# Changes to a nanobody against a DUF4250 domain-containing protein

The target, a DUF4250 domain-containing protein from Verrucomicrobiota (possibly a single domain of it): MKLSNFQSMDPHLLVGLVNTALRNDFEDLEDLVATHDLDKESLEQKLSDAGYAYVASINQFRSAGTSSD

The starting nanobody, numbered sequentially rather than by an antibody scheme: EVQVVESGGGLVQPGGSLRLSCAASGFTSGAIVSIMAWYRQAPGNQHERVAIIFTDGNADYRDSVKGRFTISRDNAKNTGYLQMNSLKSEDTAVYYCATELVYYSGGYDTEQYWGQGTQVTVSS

The two are predicted to dock like this:
Amino acid sequence: MKLSNFQSMDPHLLVGLVNTALRNDFEDLEDLVATHDLDKESLEQKLSDAGYAYVASINQFRSAGTSSD
Amino acid sequence: EVQVVESGGGLVQPGGSLRLSCAASGFTSGAIVSIMAWYRQAPGNQHERVAIIFTDGNADYRDSVKGRFTISRDNAKNTGYLQMNSLKSEDTAVYYCATELVYYSGGYDTEQYWGQGTQVTVSS
Repeated sequence: MKLSNFQSMDPHLLVGLVNTALRNDFEDLEDLVATHDLDKESLEQKLSDAGYAYVASINQFRSAGTSSD
Repeated sequence: EVQVVESGGGLVQPGGSLRLSCAASGFTSGAIVSIMAWYRQAPGNQHERVAIIFTDGNADYRDSVKGRFTISRDNAKNTGYLQMNSLKSEDTAVYYCATELVYYSGGYDTEQYWGQGTQVTVSS
């Protein structure tokens, strides 16, 4: 699954892909979305619906502490 | 071929402990195990995620296991662990390790692999 197809991805797989890209190649989320020509709001919304929020201080999406039960 | 192998299941009394292991192997160099997760399924139920851990060690847990289960990983060995303490009969299930591999091949790509499952039975 390619990052450009993120709308069709399982969000729990998507978060792993995005976090790896951020860790390895991009300074922040803005850099990632600009480089891949992604809609930042759509990406953040998809991950937020699965319970993940971007944390700028570590340049990663993390669980937002919501119950997954 | 990519392989994901669970071990460490068994029969245990309520209040007991077990430690599950998940070893991922057979992937090409440059691939990263981005996520290791434990799911479980009891007869007649859907799969449920128990715990998830990222490459940086950040972890999240199902509420019913918080404080009792601890997920960890050894990135050098591509092996994950689930320490299960204070086990209850409700924890009885087949436990599955799921791994996500991320690699670069003209762009970032991802693939998910599942182990065969290991039985955990909590019974007096």

Every structure and binding outcome here came from a computed prediction, not from a measurement.

## The binder's CDR2 and CDR3

The first step paired D56N in CDR2 with D109E in CDR3, and when both were applied, predicted binding went down. One change removed a negative charge while roughly preserving shape, and the other kept a negative charge on a longer side chain. Neither the start nor the variant could be placed reliably on the target, so no contacts explained the loss. The start remained the best design so far.

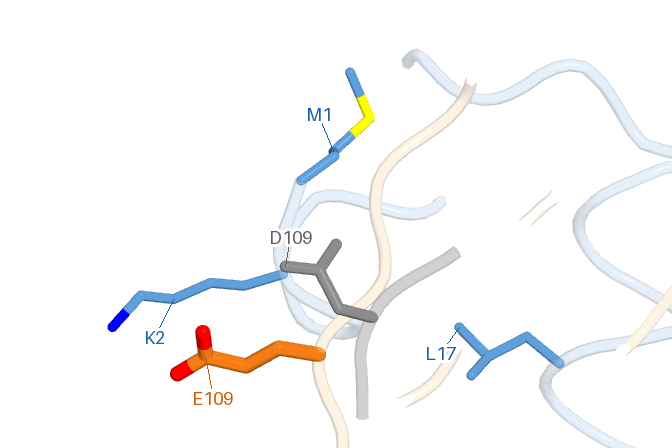
D109E in close-up, with the old side chain in gray, the new one in orange and target residues M1, K2 and L17 in blue. In every panel, a dashed line is a polar contact in that particular model; only those that persist from model to model count as bonds in the text.

The binder bearing V102Y in CDR3 was predicted to perform like the best design so far. A small branched side chain became a large aromatic one, but the binding mode stayed uncertain, and valine was retained.

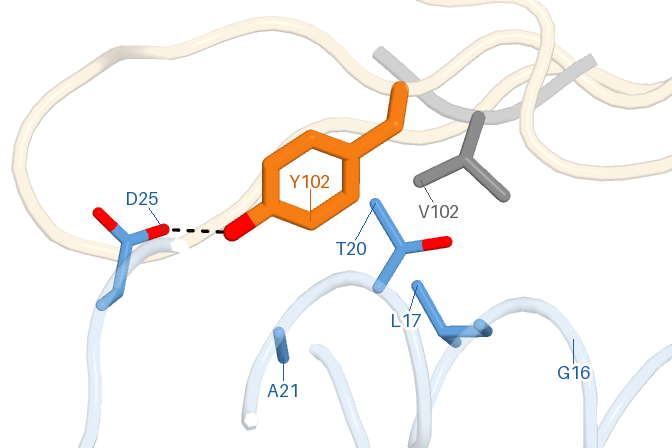
V102Y, shown with target residues G16, L17, T20, A21 and D25.

In silico, the affinity of the T110D variant declined relative to the best design so far. This CDR3 change traded threonine's methyl and hydroxyl groups for a carboxylate, which is generally costly to bury. There was no dependable complex to check that idea against, and the change was dropped.

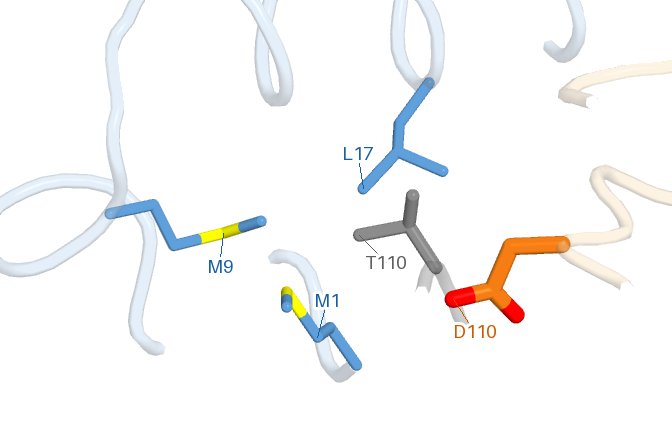
T110D, shown with target residues M1, M9 and L17.

When D56N was applied together with D109R, modelled binding fell. The pair removed an acid from each of CDR2 and CDR3 and added a positive charge. The docking remained unresolved, this step could not separate the two effects, and neither change was kept.

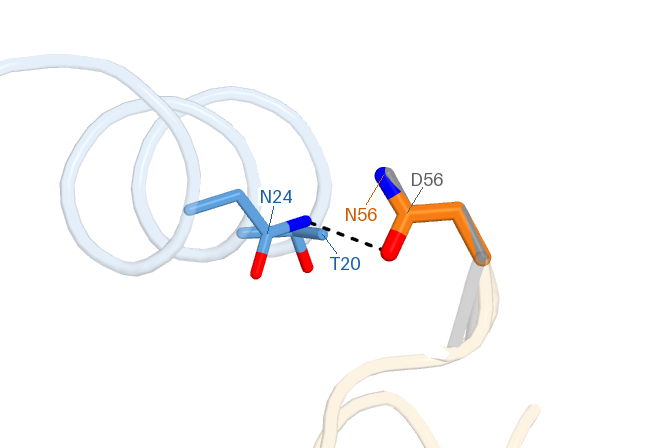
D56N, with the old binder laid onto the new pose and target residues T20 and N24 drawn.

The binder bearing D109R alone underperformed the best design so far in the prediction. Arginine was therefore unfavorable here even without D56N, although the model was too uncertain to show whether charge or shape was responsible. D109 stayed.

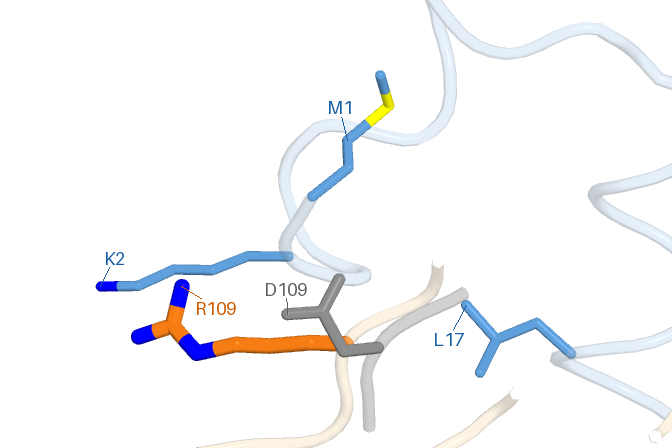
D109R, shown with target residues M1, K2 and L17.

Computed affinity for the variant combining F54R in CDR2 with Y108H in CDR3 declined. Two large aromatic side chains gave way to a charged chain and a smaller polar ring. With no trustworthy placement and two changes at once, the loss could not be assigned to either, and both were discarded.

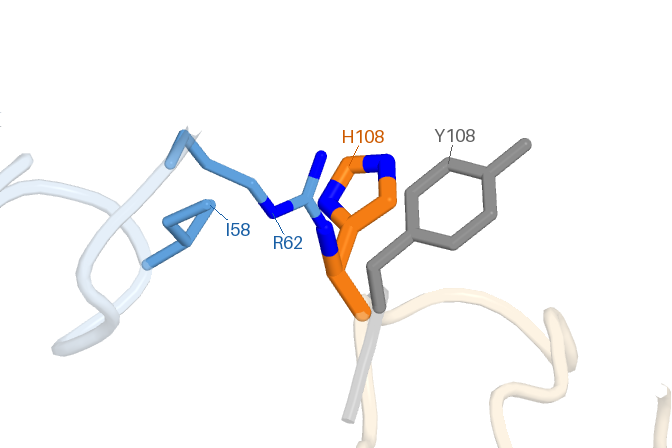
Y108H, with the old binder laid onto the new pose and target residues I58 and R62 drawn.

When F54V was applied by itself, predicted binding went down. Valine kept the position nonpolar but shortened its reach, which suggested that hydrophobic character alone was not enough. That was an inference from chemistry, since the contacts were still undefined. F54 stayed.

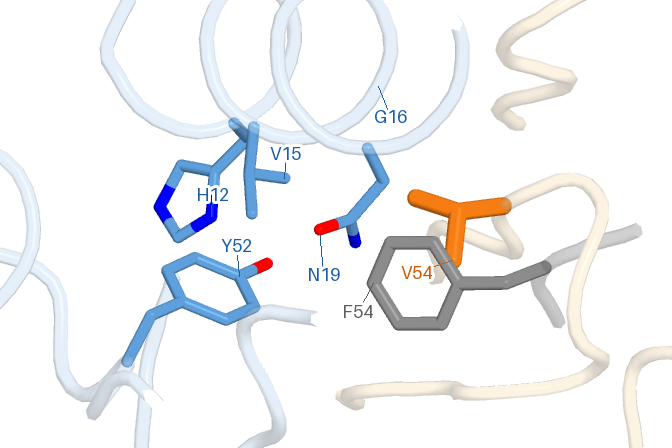
F54V, shown with target residues H12, V15, G16, N19 and Y52.

## The binder's CDR1 and its neighboring loops

The binder bearing I35V in CDR1 was modelled as performing like the best design so far. Trimming one carbon from a branched, nonpolar side chain did not settle how the nanobody sat on the target, and the change was not carried forward.

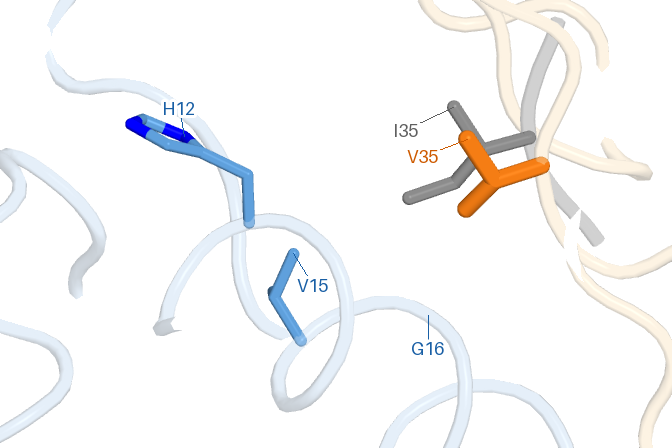
I35V, shown with target residues H12, V15 and G16.

In silico, the D109N variant's affinity was on par with the best design so far. Asparagine is close to aspartate in shape but neutral, so the negative charge seemed to be neither essential nor a major obstacle. No reliable contacts were available, and D109 was retained.

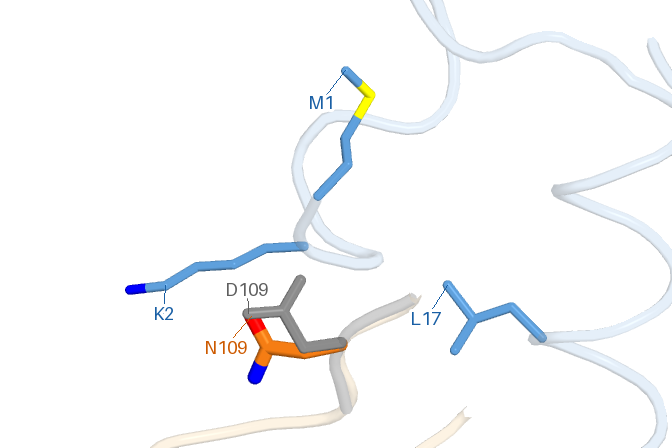
D109N, shown with target residues M1, K2 and L17.

With D56K applied in CDR2, expected binding dropped. This step isolated position 56 and replaced a short acid with a long base. The complex was again too uncertain to interpret, and the aspartate stayed.

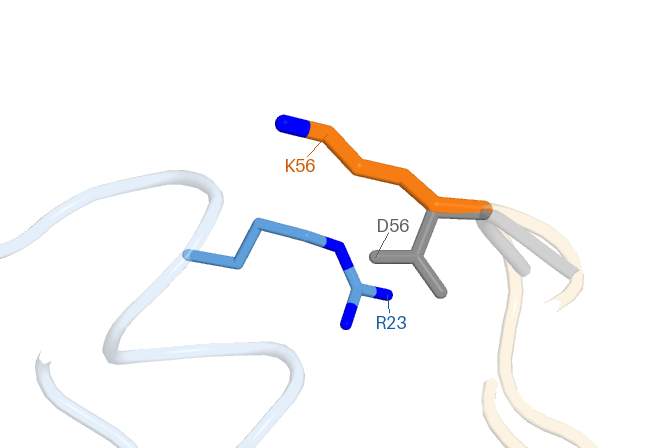
D56K, with the old binder laid onto the new pose and target residue R23 drawn.

The binder bearing I35Y and N58Y was predicted to underperform the best design so far. Both changes added aromatic bulk, in CDR1 and CDR2 respectively. Crowding was a possible cause, but no firm structure supported it, and either tyrosine could have been responsible. The starting sequence remained in place.

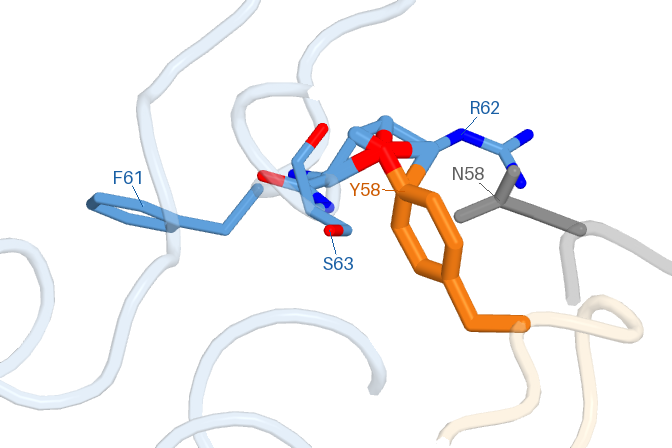
N58Y, shown with target residues F61, R62 and S63.

## Binder positions 60 and 104

In silico, the affinity of the variant with D60A in CDR2 and Y104R in CDR3 improved over the best design so far. The nanobody now had a credible placement on the target. Binder R104 lay against target N24 and formed a salt bridge with target D25, both in a helix, while binder A60 made no consistent contact.

Arginine suited that spot chemically, with a long chain to rest on a neighbor and a positive tip to meet an acid. However, removing the binder's D60 might also have relieved an unfavorable interaction, and neither change was tried alone. Both were carried forward.

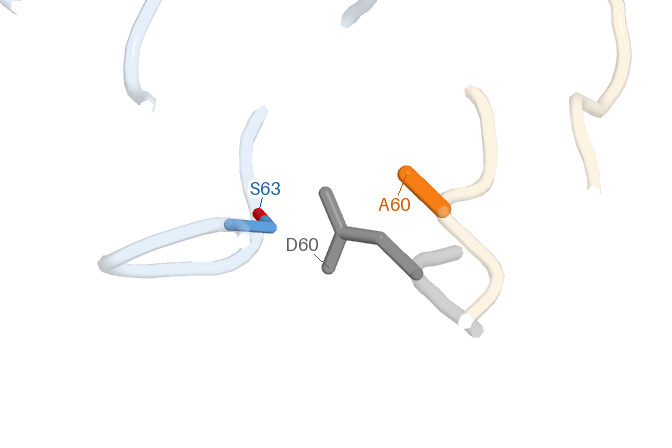
D60A, shown with target residue S63.

## CDR3 at the target's N-terminus

When D109W was added to that design, predicted binding went up. Binder D109 had hydrogen bonded to the backbone of target M1 and rested against target K2. Tryptophan gave up the hydrogen bond and kept the K2 contact. Elsewhere, binder E100 gained a contact with target G16, while binder I35 lost its packing against target L13 and binder T110 lost its packing against target M1.

A plausible reading was that the broad indole ring made a good partner for the lysine's long side chain. Charge removal alone seemed an unlikely explanation, because D109N had changed little, and length alone did not fit the loss with D109R. Those steps had been made on the starting sequence, however, so the comparison was loose. W109 was kept.

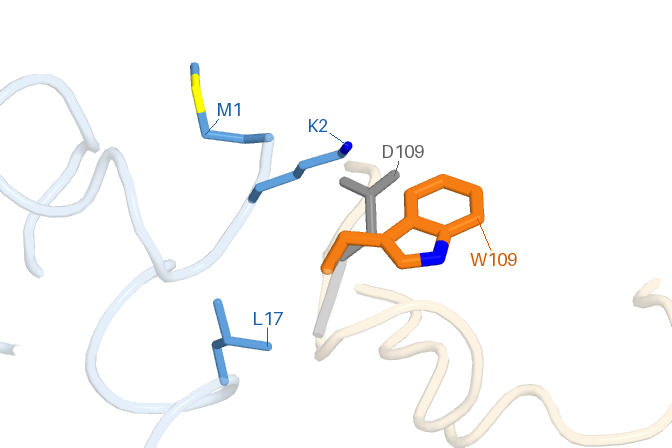
D109W, shown with target residues M1, K2 and L17.

The binder bearing Y108F fell short of the best design so far in predicted binding. Binder Y108 had made a backbone hydrogen bond with target L3, nestled among target L3, L17, A21, D25 and F26, and hydrogen bonded to D25. Phenylalanine kept the backbone bond and most of the packing, but lost the hydrogen bond to D25 and the contact with L17.

A new contact with target H36 did not compensate, nor did a hydrogen bond from binder N58 to the backbone of target S63. The site appeared to favor both parts of tyrosine: a ring for the nonpolar residues and a hydroxyl for the acid beside them. Y108 stayed.

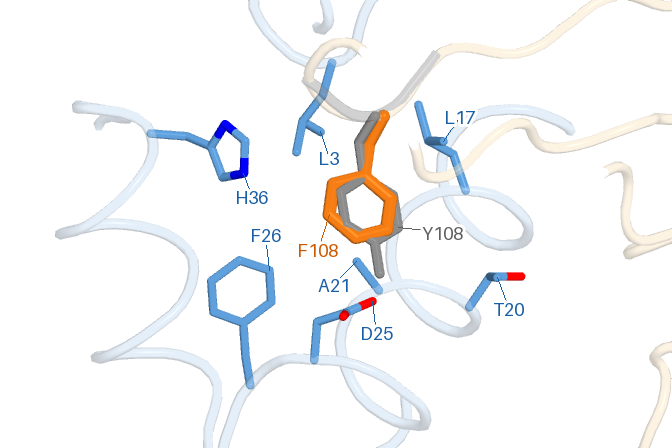
Y108F, shown with target residues L3, L17, A21, D25, F26 and H36.

## CDR2 at target V15 and Y52

The F54M variant's computed affinity improved greatly over the best design so far. Methionine touched the same target residues as phenylalanine had, V15 and Y52. The new contacts appeared elsewhere: binder framework residue R49 hydrogen bonded to target S67 and the backbone of S68, and binder N58 hydrogen bonded to the backbone of target S63.

Methionine's flexible chain may have covered the nonpolar patch while letting the target's C-terminal stretch settle against the nanobody. That would fit the earlier losses, since valine was shorter and arginine was charged, though arginine had only been tried alongside Y108H. The N58 bond had also appeared with Y108F, so it did not by itself ensure a gain. M54 was carried forward.

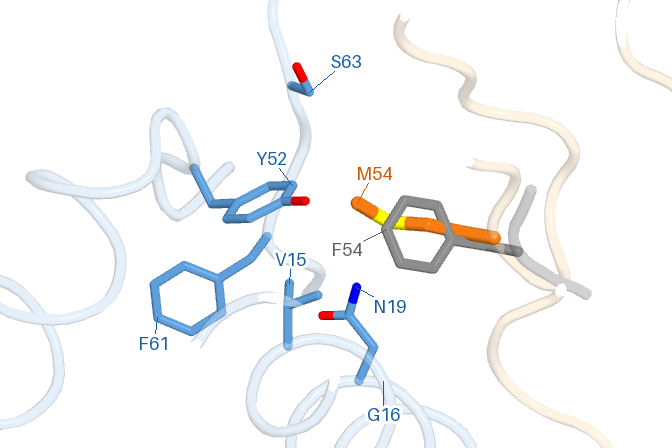
F54M, shown with target residues V15, G16, N19, Y52, F61 and S63.

## CDR3 at target M1 and L17

When T110M was applied, predicted binding stayed about flat. Both residues made a backbone hydrogen bond with target M1 and touched target L17, and methionine also reached target M9 and L13. The extra packing may have been offset by the cost of ordering a flexible chain, though the contacts did not establish that. These nonpolar surroundings also offered a possible reason for the earlier loss with T110D. Threonine was retained.

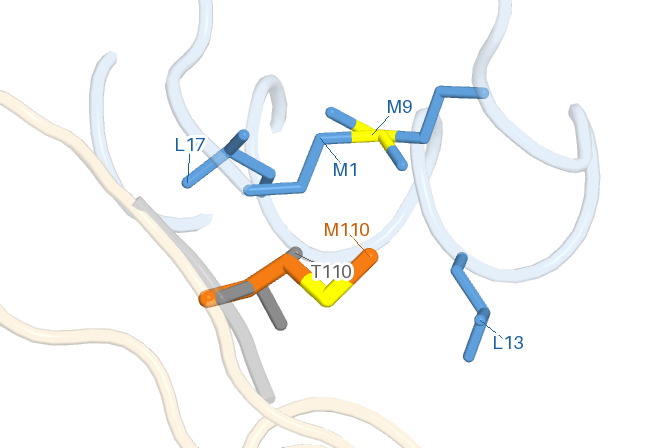
T110M, shown with target residues M1, M9, L13 and L17.

## The whole interface

The best design overall carried F54M, D60A, Y104R and D109W. It was predicted to bind far better than the start, with a confidently modelled interface.

Its sequence: EVQVVESGGGLVQPGGSLRLSCAASGFTSGAIVSIMAWYRQAPGNQHERVAIIMTDGNAAYRDSVKGRFTISRDNAKNTGYLQMNSLKSEDTAVYYCATELVYRSGGYWTEQYWGQGTQVTVSS

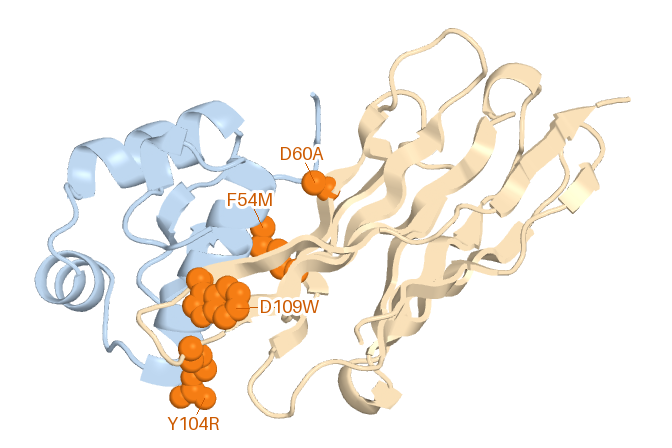
The whole final complex, with the target in pale blue, the binder in pale orange and the side chains that differ from the start as orange spheres.

In this model, CDR3 covered the target's N-terminus and the helical surface from L13 to D25. Binder Y108 and T110 paired through their backbones with target L3 and M1. Binder E100, V102 and Q112, together with I32, S34 and I35 of CDR1, covered target L13, G16, L17 and T20.

CDR2 and the framework held the target's C-terminal stretch. Binder D56 formed a salt bridge with target R62, which in hindsight could explain the losses in the steps that replaced it. Binder A60 now lay against target G65, T66 and S67, binder Y61 made backbone hydrogen bonds with target G65 and S67, and the binder's own R62 paired with target D69.

For this target, the predictions most clearly favored a flexible, nonpolar methionine at binder position 54, against target V15 and Y52. They also favored tyrosine at 108 for its ring and hydroxyl, tryptophan at 109 beside target K2, and an acid at 56 facing target R62. A small residue at 60 and an arginine at 104 near target D25 were favored as a pair. The predictions argued against valine at 54, lysine at 56, phenylalanine at 108, arginine at 109 and aspartate at 110, and they gave no reward for the extra bulk tried at 102 or 110.